User: A tryptophan on a strand of this target, a MORN repeat variant from Streptomyces, marks the site for a nanobody. How does the starting design sit there?

Target: MTSPKRIDIDDPEVDMDGGGNLSYKGEPFTGEVAEYAGDSLISLDEYADGVLHGKSQEWHLNGTLSSAGRAKHGHPVGTWKQWHPNGSIASERVFAAAGRTMLSDRAWDENGNLTREWQRNTD

Starting nanobody: QLQLVESGGGLVQAGGSMRLSCAASGSFTYSPMGWHRQAPGKQRELVAAIARDSALYDDSVKGRFTISRDNTKNTVYLQMNSLKVEDTAVYYCARGKFMYSPDLAYWGQGTQVTVSS

Expert: Numbering each chain sequentially, without an antibody scheme, that tryptophan is W80. The binder's F98 and L104, in CDR3, lie against it, while its R95 and K97 pair with acidic target residues. CDR1 meets the target's I9 and D10, and CDR2 meets the strand around M16. All structures and outcomes here are computed; no binder has been made or measured.

User: Does the Y30→N variant hold the target more tightly?

Expert: Seemingly not; its predicted grip stays similar. In CDR1, tyrosine rests against the target's I9 and D10, whereas asparagine hydrogen-bonds to D10, perhaps an even trade.

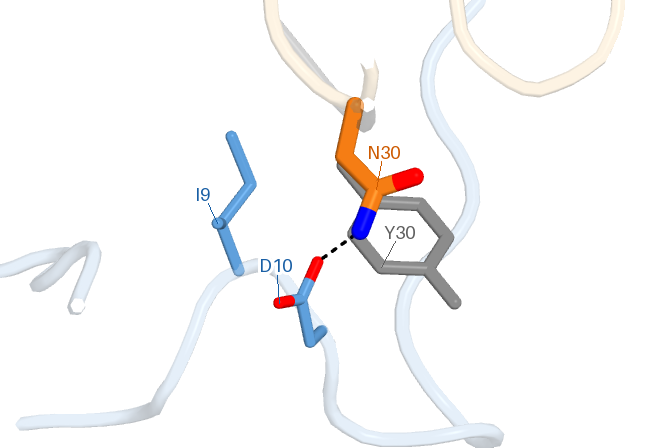
Y30→N beside target I9 and D10, with the old side chain gray, the new one orange and target residues blue. Each close-up shows one of several predicted models, with close polar atoms joined by dashes; some don't hold up in repeat predictions, and the text doesn't count them.

User: How does F28→Y compare with the reference, our best design so far?

Expert: It probably matches it. Either CDR1 ring only grazes the target's E35, with tyrosine also brushing I42. Binder D53 gains a hydrogen bond to the target's M16 backbone, but binder S31 loses its bond to E35.

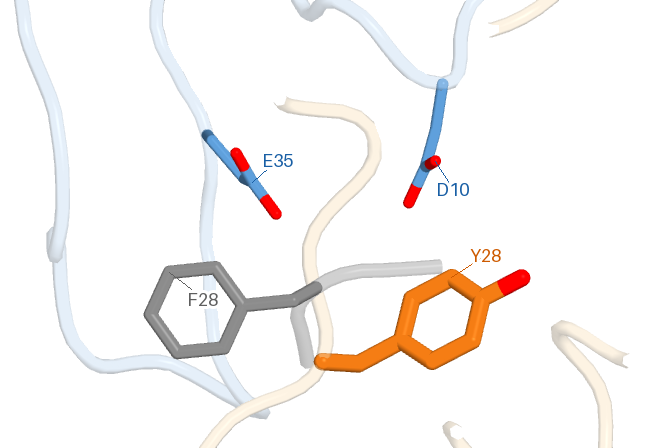
F28→Y with target D10 and E35.

User: Would K97→L compromise the hold?

Expert: Yes, it is predicted to. This CDR3 lysine forms salt bridges with target D45 and E58, and hydrogen bonds with S43, S56 and the Q57 backbone. Leucine offers only nonpolar contact with target L52. The pose shifts and binder F98 loses part of its packing, suggesting that the lysine helps position the loop.

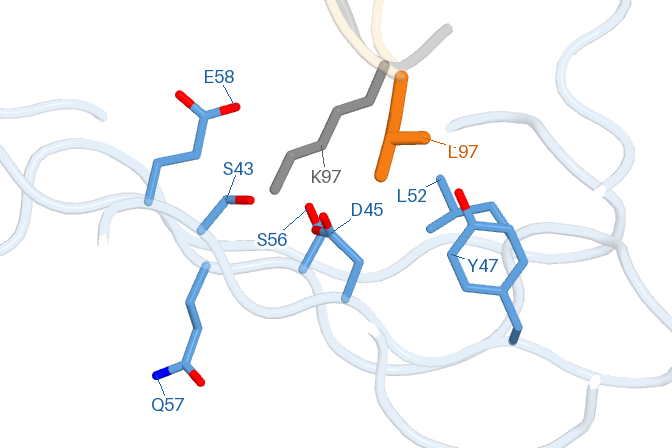
K97→L among target S43, D45, L52, S56, Q57 and E58.

User: What happens to affinity with A51→L/R52→V/D103→A?

Expert: Predicted affinity rises sharply, and this becomes the reference. In CDR2, leucine presents more nonpolar surface to target M16, while valine gives up arginine's hydrogen bond to the V14 backbone and lies against M16 and D17. In CDR3, alanine keeps the backbone hydrogen bond to target R93 and adds packing there. A better hydrophobic fit around the methionine is plausible, but no single mutation can take the credit.

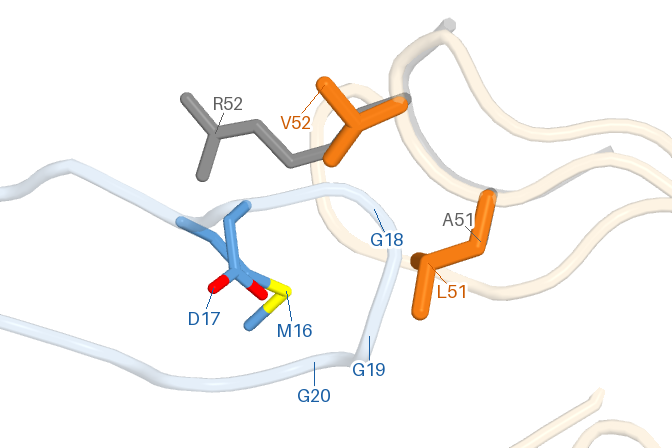
R52→V and A51→L along target M16 to G20, with the old binder laid onto the new pose.

User: Is L51→P/V52→T/R95→L a help, a hindrance or neither?

Expert: A large hindrance in the prediction, which finds no reliable pose. Leucine cannot keep the salt bridge from CDR3's R95 to target E35. Proline and threonine may also disturb CDR2's nonpolar fit against target M16, though these effects cannot be separated.

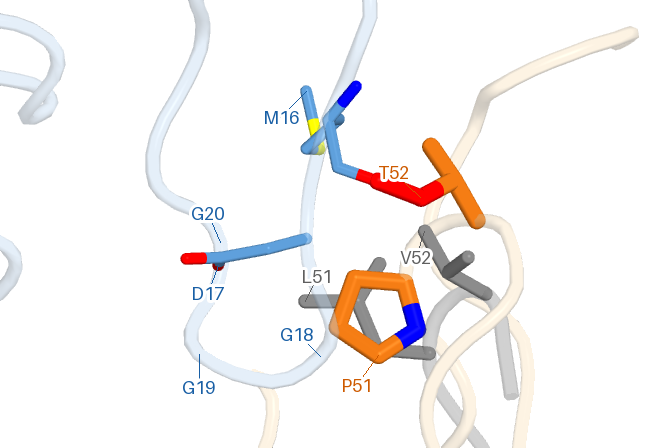
L51→P and V52→T beside target M16 to G20.

User: Does S31→Y/S54→A/S101→N tighten the grip?

Expert: Apparently not; the modelled grip is similar. CDR1's new tyrosine hydrogen-bonds to target E35, which serine only skims, but binder K97 loses its bond to target S43, possibly offsetting that. Alanine and asparagine preserve the serines' contacts with target G18 and P76, respectively.

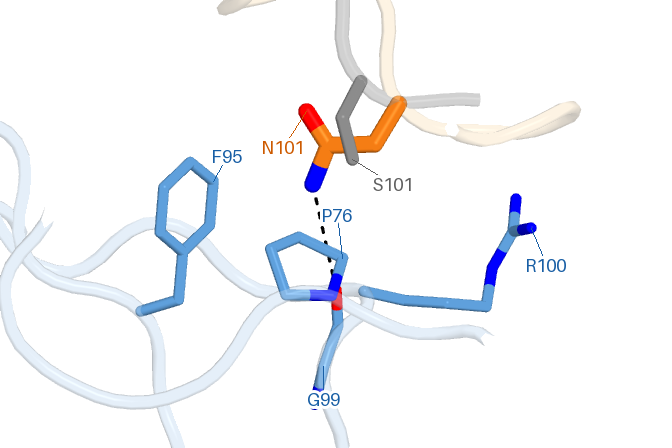
S101→N near target P76, F95, G99 and R100.

User: Evaluate V52→L against the reference.

Expert: It probably underperforms. Leucine touches the same target residues, M16 and D17, while binder A103 loses its packing against target R93. The compact valine may fit better, though the local contacts do not explain the difference.

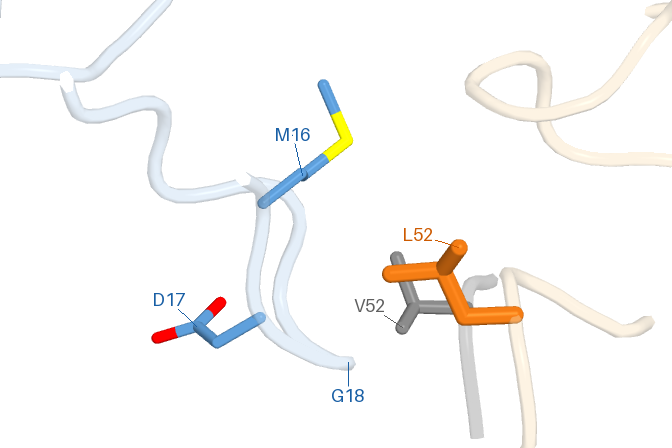
V52→L beside target M16, D17 and G18.

User: Is K97→G likely to compromise the hold?

Expert: Yes, severely, according to the prediction, and no convincing pose emerges. Glycine removes the positive side chain that reaches target D45 and E58, and may loosen CDR3. Since leucine also fares worse here, the charge probably matters.

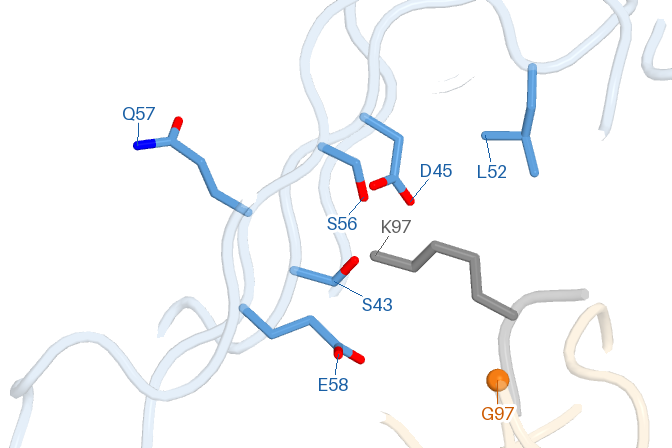
K97→G laid onto the earlier pose, near target S43, D45, S56 and E58.

User: What does Y100→F do to affinity?

Expert: Computed affinity holds steady. This CDR3 tyrosine scarcely reaches the target's R100, and phenylalanine makes no lasting contact, so the hydroxyl seems dispensable.

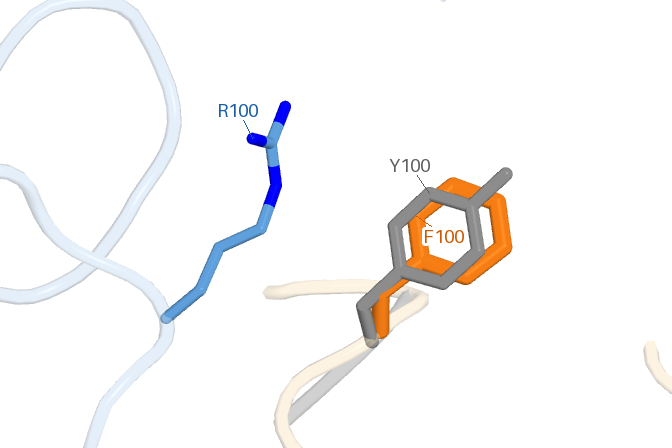
Y100→F near target R100.

User: What is your verdict on F28→I?

Expert: A predicted help, and it is carried into the reference. Neither side chain at this CDR1 position steadily touches the target. However, the binder's framework Q1 gains a backbone-to-backbone hydrogen bond with target W59 and settles against S66. The benefit may be indirect, through the placement of the binder's N-terminus.

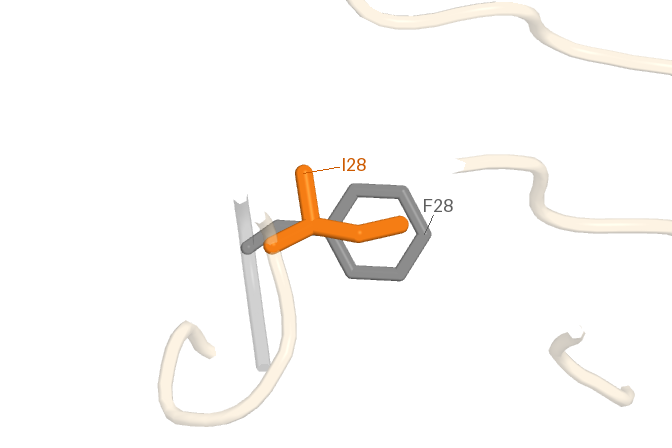
F28→I, with no target residue close enough to draw.

User: Does the Y30→F/L51→N/V52→T variant hold on more tightly?

Expert: Seemingly not; its predicted grip loosens. In the reference, binder Y30 hydrogen-bonds to target D15 and the V14 backbone; phenylalanine keeps the ring's packing but loses those bonds. Asparagine and threonine bond to the target backbone at G18 and D17 but abandon M16. Either loss could be responsible.

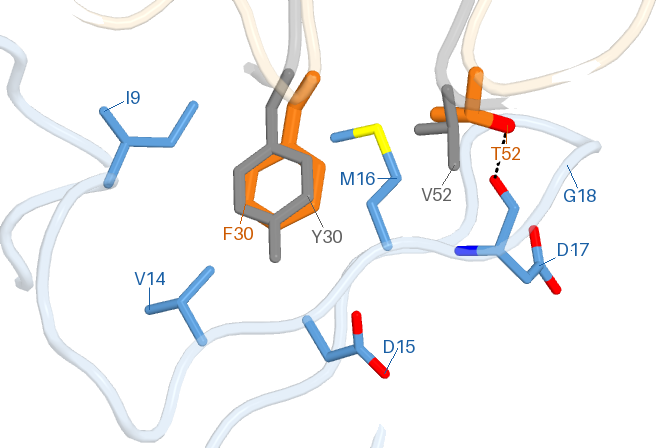
Y30→F and V52→T with target I9 and V14 to G18.

User: How does Y30→L/S101→R/Y106→W compare with the reference?

Expert: It probably falls far short, with no dependable pose. Leucine lacks the ring and hydroxyl that engage target I9 and V14 to M16. In CDR3, bulkier arginine and tryptophan might crowd target P76 and E58, but the cause is unresolved.

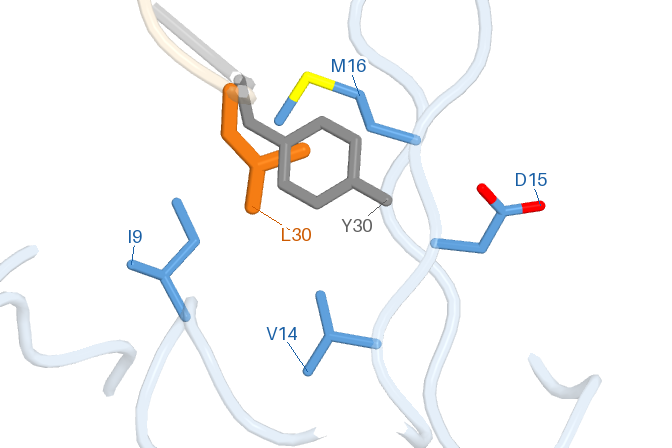
Y30→L laid onto the earlier pose, beside target I9, V14, D15 and M16.

User: Would L56→N/S101→N/A103→D compromise the hold?

Expert: Unlikely; the hold is expected to stay the same. CDR2 position 56 has no steady contact either way, and binder N101 still meets target P76. Aspartate retains the hydrogen bond to target R93, which uses the binder's backbone, and rests against target F95 and M102.

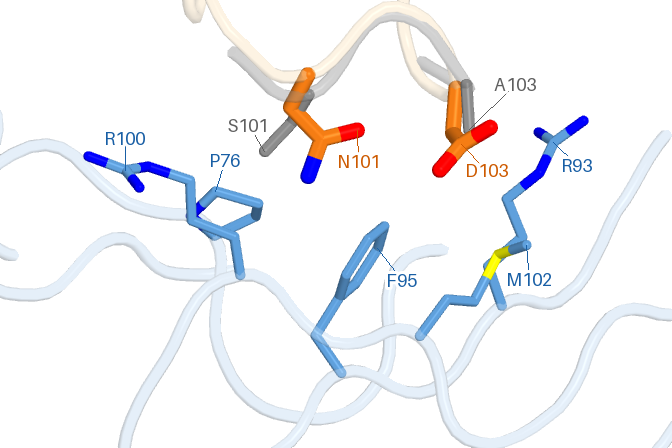
A103→D and S101→N with target P76, R93, F95 and M102.

User: What happens to affinity with S54→H/R95→K/L104→T?

Expert: Predicted affinity falls steeply, and the binder adopts a different pose. Lysine, though still positive, loses arginine's salt bridge to target E35. Polar threonine leaves leucine's hydrophobic patch of target P76, W80 and F95 for E58, while position 54 moves from target G18 to M102 and W118. Losing the CDR3 anchors together may explain the rearrangement.

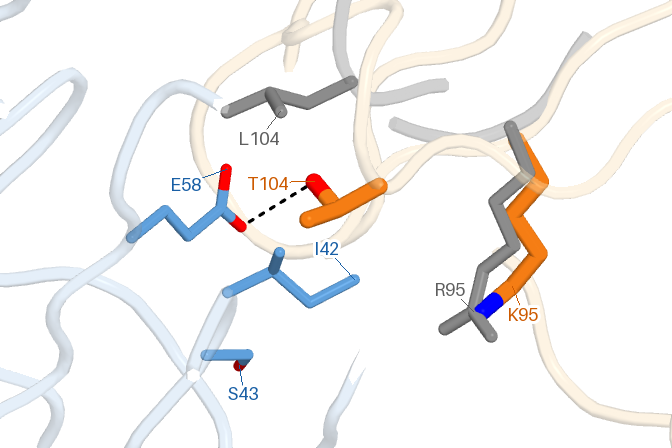
L104→T and R95→K near target I42, S43 and E58, with the old binder laid onto the new pose.

User: Does I28→F/L51→A/A103→D help, hinder or do neither?

Expert: It is predicted to hinder greatly. Alanine no longer reaches target M16, and binder Q1 loses its contacts with target W59 and S66, while aspartate keeps the backbone bond to R93. Since A103→D is tolerated in an earlier variant, the reversions at 28 and 51 are the likelier causes.

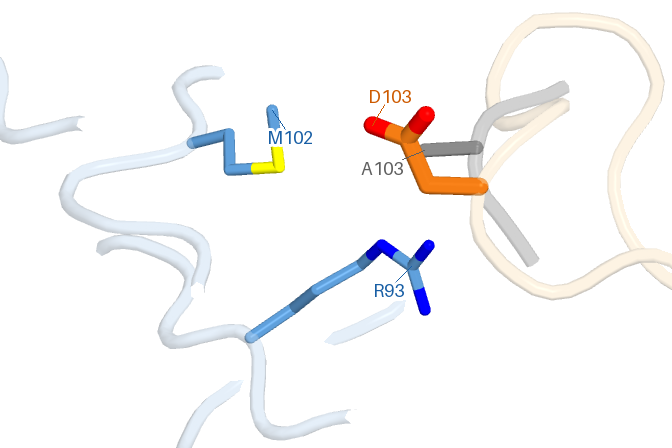
A103→D beside target R93 and M102.

User: Does S54→A/L56→N/A103→D give a tighter grip?

Expert: Seemingly not; the computed grip stays similar. Alanine still touches target G18, position 56 stays clear of the interface, and aspartate keeps its backbone bond while lying against target R93 and M102. These positions appear to tolerate modest changes.

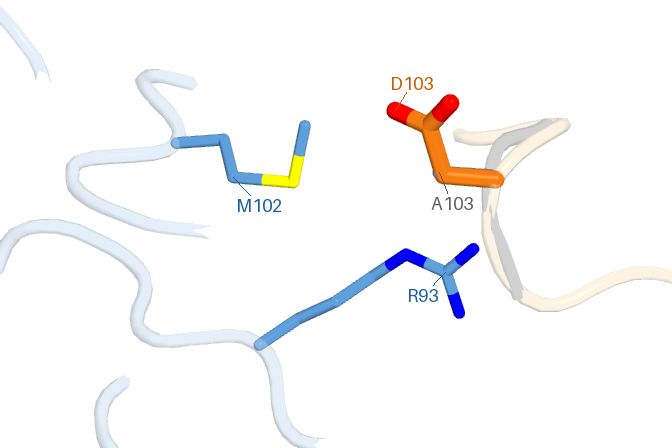
A103→D with target R93 and M102.

User: Which design is best overall, and what does this target want?

Expert: The best carries F28→I/A51→L/R52→V/D103→A. It is predicted to bind far better than the start, with a confidently modelled interface.

Its sequence: QLQLVESGGGLVQAGGSMRLSCAASGSITYSPMGWHRQAPGKQRELVAAILVDSALYDDSVKGRFTISRDNTKNTVYLQMNSLKVEDTAVYYCARGKFMYSPALAYWGQGTQVTVSS

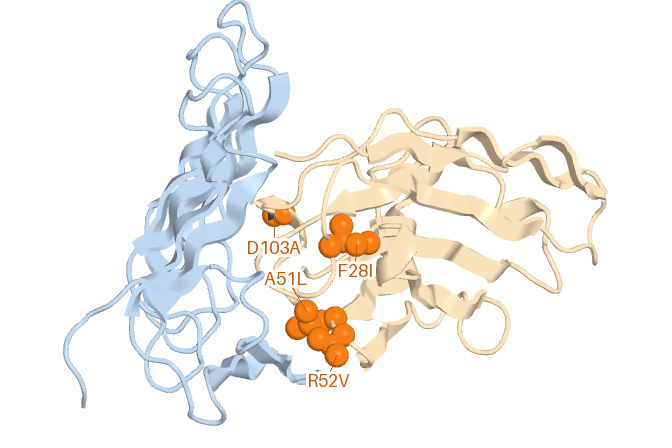
The whole final complex, with the target pale blue, the binder pale orange and side chains that differ from the start as orange spheres.

The predictions favor a CDR3 that combines charge with hydrophobic packing: lysine at 97 for target D45 and E58, arginine at 95 for E35, and the binder's F98 and L104 against target P76 and W80. Around target M16, they favor leucine at 51, valine at 52 and a tyrosine at 30 that both packs and hydrogen-bonds, although much of this evidence comes from combined mutations. Isoleucine at 28 seems to help indirectly, while binder positions 54, 56, 100, 101 and 103 accept modest substitutions. The predictions argue against removing the charge at 97, enlarging 52 to leucine, and combinations that shrink the nonpolar side chains facing M16 and W80 or make them polar.